The target is the bacterial small ribosomal subunit protein bS16.

Target sequence: MSVKIKLRREGGKKKPSYKVVVIDSRKPRDGRFIEQLGYYQPISDPYIFKVDKEASLKWIEKGAQLSETVKNLFKKEGISKK

Starting minibinder, the first parent sequence: GVDEIKQGVLNVLKEFLNDIRNGKVKFELIPTIKRLLKQVKDKGLPPIYEIAPIILLNIFEDFKDGIPPSKEDIIQNTEDLIKLVKKQIKKDQ

Structure prediction before any mutation:
Amino acid sequence: MSVKIKLRREGGKKKPSYKVVVIDSRKPRDGRFIEQLGYYQPISDPYIFKVDKEASLKWIEKGAQLSETVKNLFKKEGISKK
Amino acid sequence: GVDEIKQGVLNVLKEFLNDIRNGKVKFELIPTIKRLLKQVKDKGLPPIYEIAPIILLNIFEDFKDGIPPSKEDIIQNTEDLIKLVKKQIKKDQ
Repeated sequence: MSVKIKLRREGGKKKPSYKVVVIDSRKPRDGRFIEQLGYYQPISDPYIFKVDKEASLKWIEKGAQLSETVKNLFKKEGISKK
Repeated sequence: GVDEIKQGVLNVLKEFLNDIRNGKVKFELIPTIKRLLKQVKDKGLPPIYEIAPIILLNIFEDFKDGIPPSKEDIIQNTEDLIKLVKKQIKKDQ
């Protein structure tokens, strides 16, 4: 599976803001993302991490790879292949 | 202890910031960042101590993927994290 779920930093933002996106792992810089699963605003108080859990699980079941950072965040949210 | 873990998070942020300002990206920091993240999770420390290592790891992942943020964005982000961690350390005292 050449598909990866990763954090994509939104350009032009003063505060760090990320989309949680599904991308083709062979074209991470130039490729349009396949789907946006959610967003992550780590500097907010409280911080915000929101994802579509059902869509995320469907991609994981299809064999999508998770970046290390997404793996950590999904674990906190209880998003796993079970 | 716990105070050493909190200081470790602050120190790795400062080291990373200094490296970036000098045009350096030291991937050898990654094992230290991962160890700190595990320790923070094991102790259940306030969220900022976990978020800061996660953001650093994401920046290193972006370097590996050839899509890092601009130097200016990395510096600003890291400075903001340092301020928040320092604030939390004072709050915990």

Nothing here rests on measurement; every structure and every effect on binding is predicted.

What does G66P do to the interaction with the target? It is predicted to loosen it, so the parent sequence stays. G66 sits in a binder loop, where its backbone hydrogen-bonds to target R29. Proline restricts backbone geometry and may disturb that arrangement, but the variant cannot be placed reliably enough to tell.

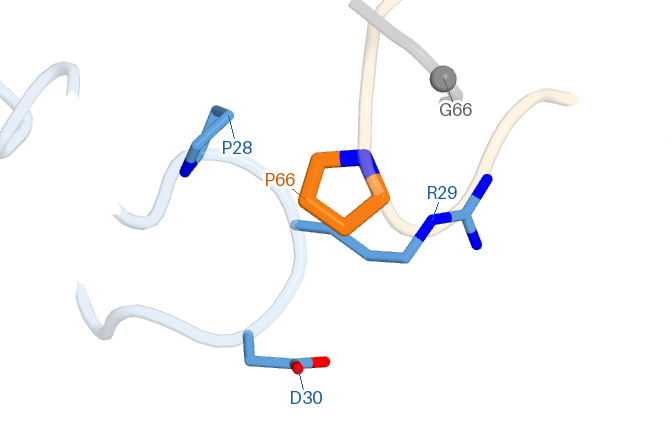
G66P overlaid on the parent's pose near target P28, R29 and D30, with the old side chain gray, the new one orange and target residues blue. In every panel, a dashed line is a polar contact in that particular model; some don't hold up in repeat predictions, and the text doesn't count them.

Tighter or looser binding after G66Y? Much looser, by prediction, and the substitution is dropped. Tyrosine puts a large ring where glycine has no side chain. It may crowd the loop's approach to target R29, though the modelled complex is too uncertain to confirm this.

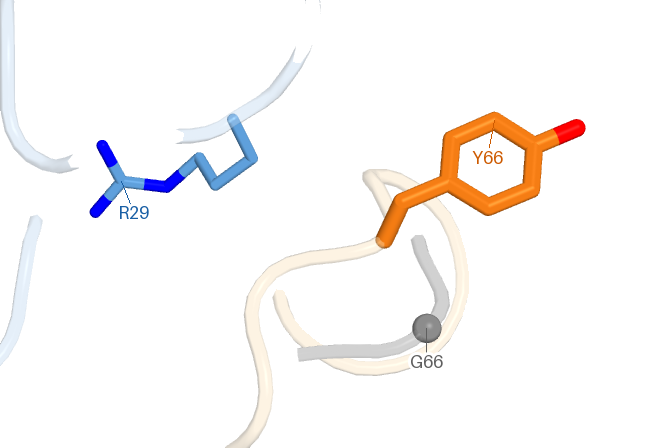
G66Y beside target R29.

Is binding preserved in the I54W+I67Q variant? No, predicted binding is reduced, and neither substitution is kept. In the parent sequence, I54 in helix 3 rests against target T69, and loop residue I67 against target R29. The variant has no dependable pose, and the effect of tryptophan's bulk cannot be separated from that of glutamine's polarity.

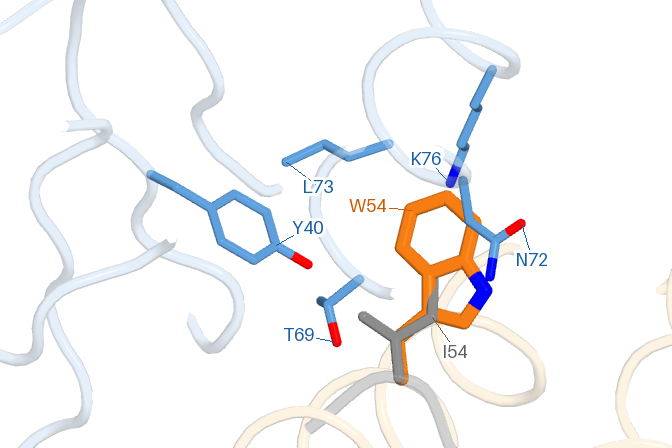
I54W among target Y40, T69, N72, L73 and K76.

Would you keep the I67D variant or drop it? Either way; computed binding hardly shifts, so the parent sequence stands. The binder loop gives up packing against target R29, while aspartate forms a salt bridge with target R8 and touches P28. The exchange appears roughly even.

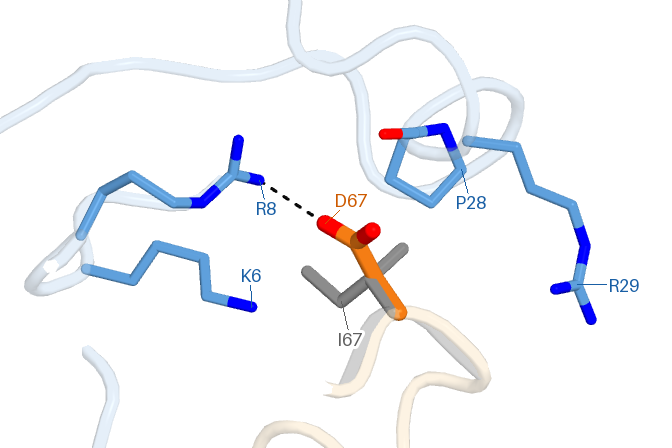
I67D near target K6, R8, P28 and R29, with the old binder overlaid on the new pose.

What does D73I+D80I do to the interaction? It tightens the modelled interaction, and both substitutions enter the parent sequence. In binder helix 4, position 73 trades a salt bridge with target R9 for packing against it, and position 80, previously without a steady partner, meets target K15. The binder's I55 also reaches target P16, and its P69 and N77 engage target R9, although its I51 leaves target Y47. Isoleucine plausibly suits the hydrocarbon stems of arginine and lysine, but this trial cannot apportion the credit.

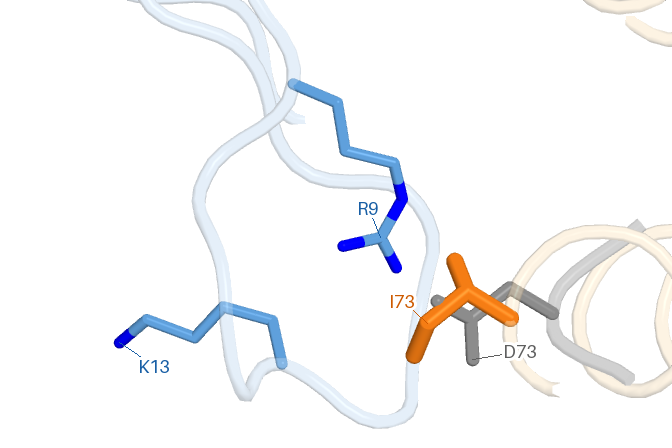
D73I beside target R9 and K13.

Tighter or looser binding after K34R? Much tighter in the prediction, so R34 joins the parent sequence. From binder helix 2, both lysine and arginine form a salt bridge with target E68; elsewhere, binder I51 regains target Y47. Arginine's broad guanidinium group may pair better with the carboxylate, though the contacts do not fully explain so large a gain.

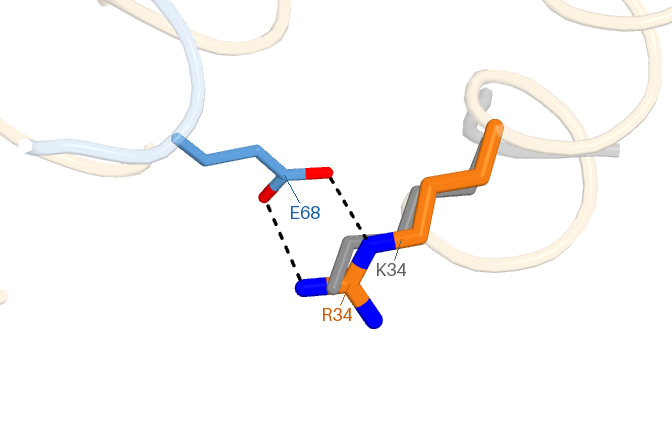
K34R beside target E68.

Is binding preserved in the P69Y variant? No, it is predicted to fall, and proline stays. P69, in a binder loop, lies against target R9, whereas tyrosine finds no lasting partner. A new contact between binder D65 and target P28 apparently fails to make up for the compact ring's fit.

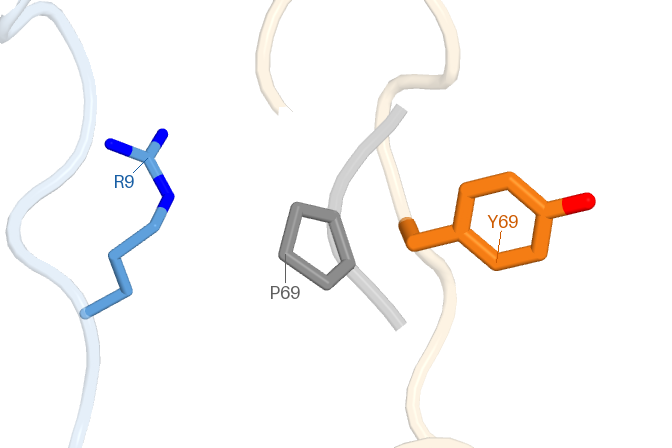
P69Y near target R9.

Would you keep the G66W variant or drop it? Drop it; predicted binding suffers. Neither glycine nor tryptophan holds a steady target contact in this comparison, so the contacts offer no explanation. Taken with G66Y, the result suggests that this loop position accommodates large aromatic rings poorly.

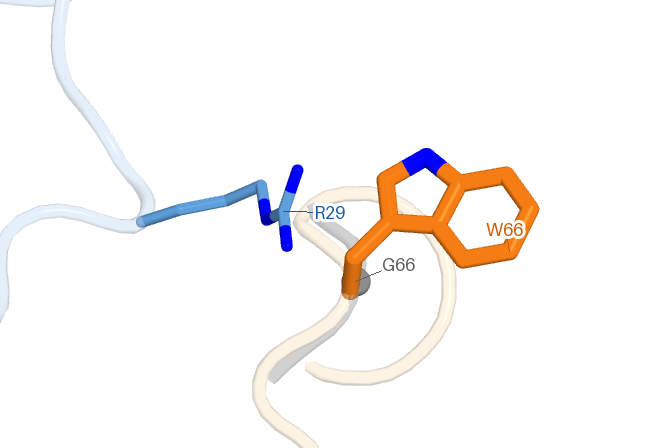
G66W near target R29.

What does R34W+L81F do to the interaction? It greatly loosens the computed interaction, and the pair is discarded. W34 still touches target E68 but cannot form arginine's salt bridge. In binder helix 4, L81 only grazes target I43, while F81 lies against P16, P42 and I43. Binder I55 shifts from target P16 to Y18 and Y40, and binder P69 and I73 both lose target R9. The missing charge, the rearranged packing or both could be responsible.

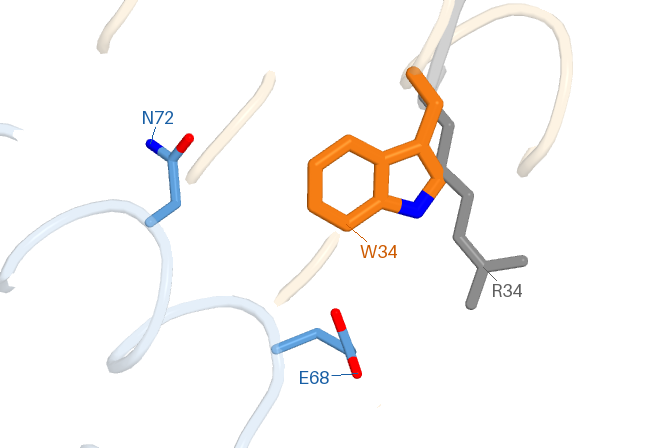
R34W beside target E68 and N72.

Tighter or looser binding after I54L? Tighter, as modelled, and L54 is carried into the parent sequence. Leucine retains the contact with target T69 and extends to N72. Nearby in helix 3, binder L57 meets target E68, and binder N58 now hydrogen-bonds to target T69 through its backbone. Moving the side chain's branch outward seems to seat this helix better against the target's.

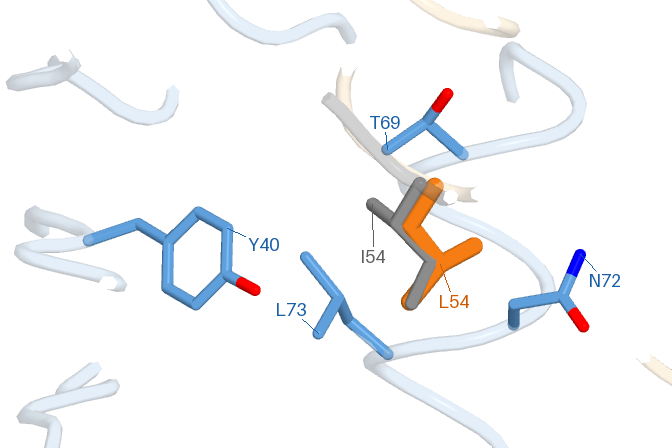
I54L among target Y40, T69, N72 and L73.

Is binding preserved in the I55W variant? No, the prediction is weaker binding, so isoleucine remains. I55 in binder helix 3 contacts target P16 and P42. Tryptophan keeps P16 and adds packing and a hydrogen bond with target Y18, but leaves P42. Despite some gains elsewhere, binder P47, L57 and I73 lose target Y47, E68 and K14, respectively. The larger ring may win local contacts at the expense of the wider fit.

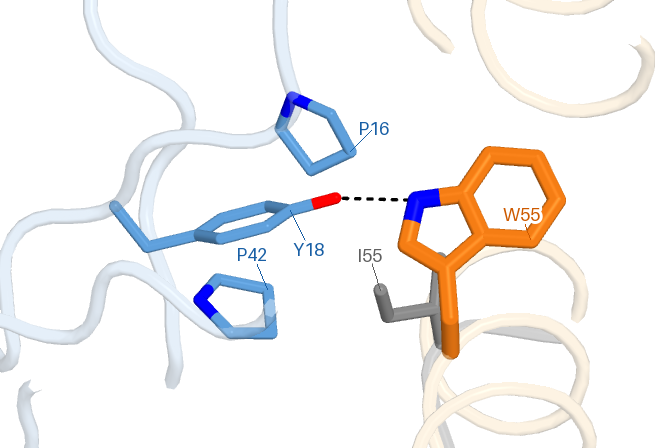
I55W with target P16, Y18 and P42.

Would you keep the N77D variant or drop it? Either would do; expected binding is about the same, and N77 stays. This helix 4 position still touches target P16 but exchanges a hydrogen bond to the target's K14 backbone for a salt bridge with R9. Binder E72 and Q76 pick up target K13, while binder I55, I73 and I80 lose packing along the same target loop. Gains and losses seem to cancel.

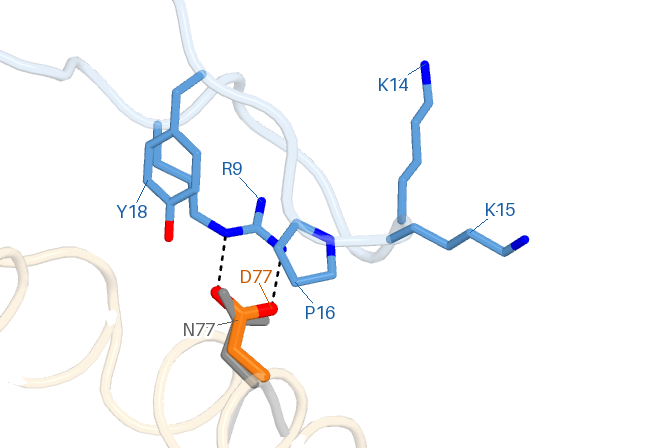
N77D among target R9, K14, K15, P16 and Y18.

What does R34H+L57F do to the interaction? It loosens it in the model, leaving the parent sequence unchanged. Both binder positions touch target E68 before and after, but the shorter, mostly neutral histidine lacks arginine's salt bridge. New hydrogen bonds from binder L54 and E61 to target T69 and S67 evidently do not compensate. Lost charge pairing is a likely cause, although F57 is not tested alone.

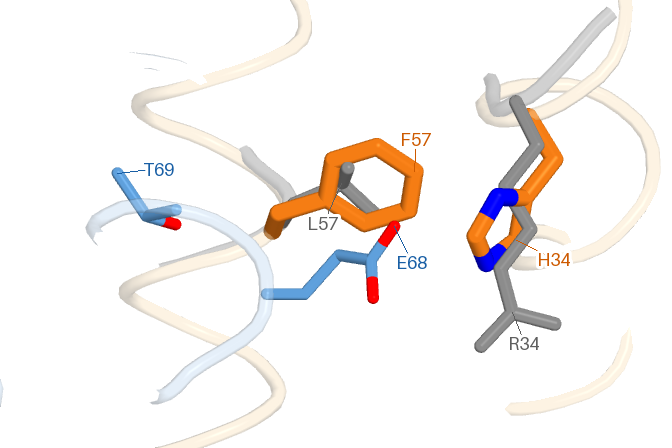
R34H+L57F near target E68 and T69.

Tighter or looser binding after N58H? Neither, really, according to the prediction, so the parent sequence keeps N58. Both residues reach from helix 3 to target L7 and T69. Histidine adds target Y18 but loses the backbone hydrogen bond to T69. Binder L54 also gains target L73, while binder D65 loses its salt bridge to target K4, suggesting a balanced trade.

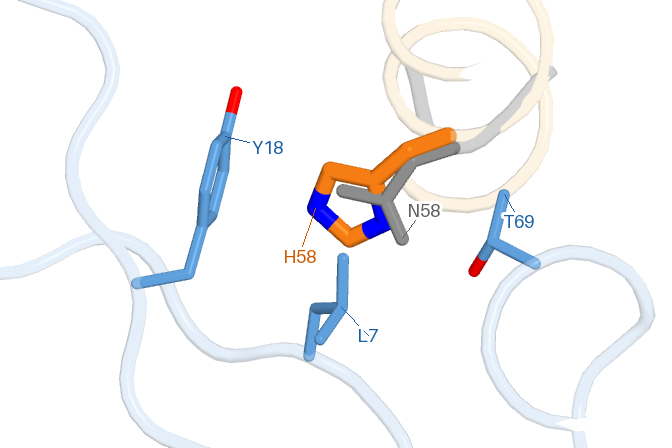
N58H with target L7, Y18 and T69.

Is binding preserved in the I73D variant? No, predicted binding drops sharply, and I73 is retained. Isoleucine lies against target R9 and K14, whereas aspartate merely brushes R9 and G11 to K13. Binder P47 and I51 lose target Y47, and binder N77 loses its bond to the target's K14 backbone. Because I80 remains in place, this reversal isolates position 73, where nonpolar packing appears more valuable than a complementary charge.

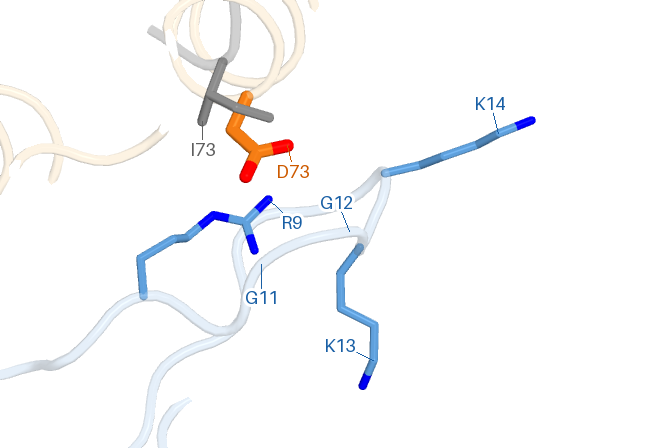
I73D near target R9, G11, G12, K13 and K14.

Would you keep the G66D variant or drop it? Either way; modelled binding holds level, and glycine stays. Here G66 only skims target R29, while aspartate adds packing, a backbone hydrogen bond and a salt bridge with it. Glycine is therefore replaceable, though the new attraction may be offset by the cost of stripping water from the charges or constraining the loop.

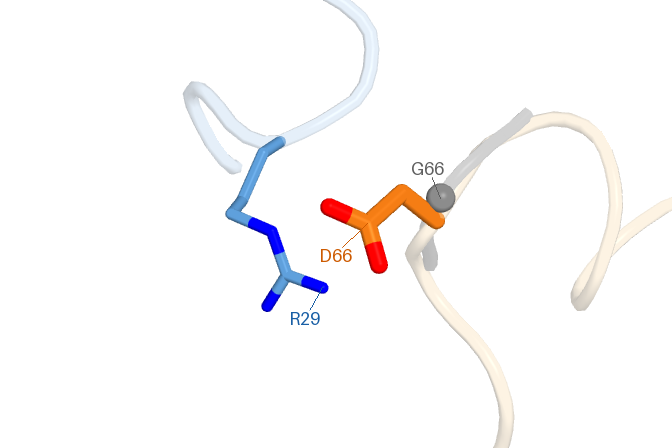
G66D beside target R29.

What does L54Y do to the interaction? It is expected to loosen it, so leucine stays. Tyrosine keeps target T69 and N72, reaches E68 and hydrogen-bonds through its backbone to T69. Binder E50 and N77 gain hydrogen bonds too, but binder N58 loses its bond to target T69, and binder L57 and P47 lose target E68 and Y47. The ring may be too large for helix 3 to sit as before.

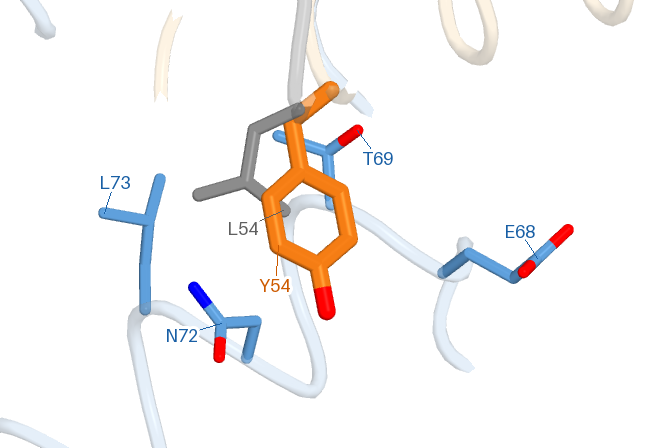
L54Y among target E68, T69, N72 and L73.

Tighter or looser binding after L54Y+E72G? Far looser, by prediction, and both substitutions are dropped. Y54 still contacts target T69 and N72, but binder N58 loses both packing and hydrogen bonding with T69, and binder P47 loses target Y47. The result is worse than for L54Y alone, implicating E72G in this setting. Since binder E72 has only marginal contact with target K14, glycine may act by destabilizing helix 4.

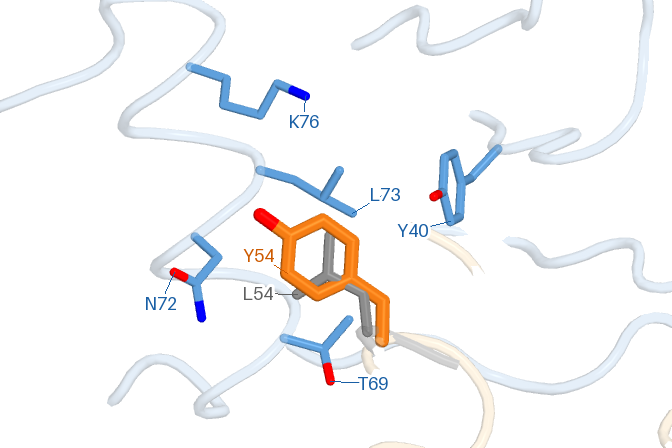
L54Y with target Y40, T69, N72, L73 and K76.

The best design overall carries K34R+I54L+D73I+D80I. It is predicted to bind far better than the starting minibinder, and its interface is modelled with confidence.

Its sequence: GVDEIKQGVLNVLKEFLNDIRNGKVKFELIPTIRRLLKQVKDKGLPPIYEIAPLILLNIFEDFKDGIPPSKEIIIQNTEILIKLVKKQIKKDQ

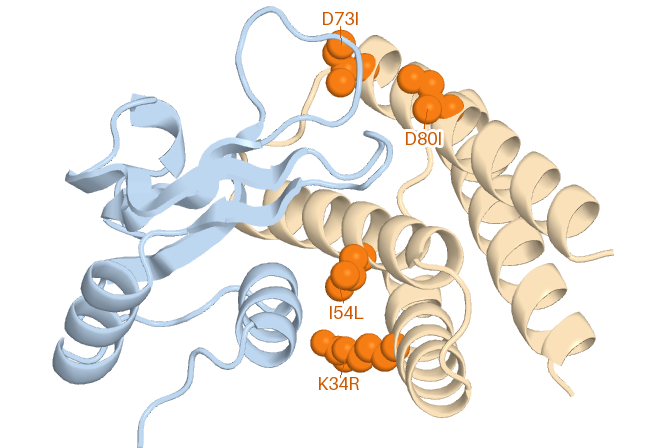
The whole final complex, with the target pale blue, the binder pale orange and side chains that differ from the start as orange spheres.

What does this target want from a binder? Against the target helix bearing E68, T69 and N72, the predictions favor arginine at binder position 34 for a salt bridge and leucine at 54 for packing, supported by the binder's L57, N58 and E61. Against the target's R9 and lysine-rich loop, they favor isoleucine at 73 and proline at 69. Binder I80 contacts that loop too, though its own contribution is untested. Isoleucine at 55 spans target P16 and P42.

Positions never varied complete the modelled interface. Binder P47, I51 and L84 cover target P42, I43 and Y47, binder K41 hydrogen-bonds to target N72, and the binder's acidic E50, D62 and D65 pair with target lysines. Aspartate at binder position 66, 67 or 77 and histidine at 58 are tolerated without predicted benefit.

The predictions disfavor aspartate at binder position 73, proline at 66, and the large aromatic residues tried at 54, 55, 66 and 69. Paired substitutions also caution against losing the positive charge at 34 or placing glycine at 72. Overall, they favor medium-sized nonpolar side chains that preserve neighboring contacts, flanked by well-placed salt bridges.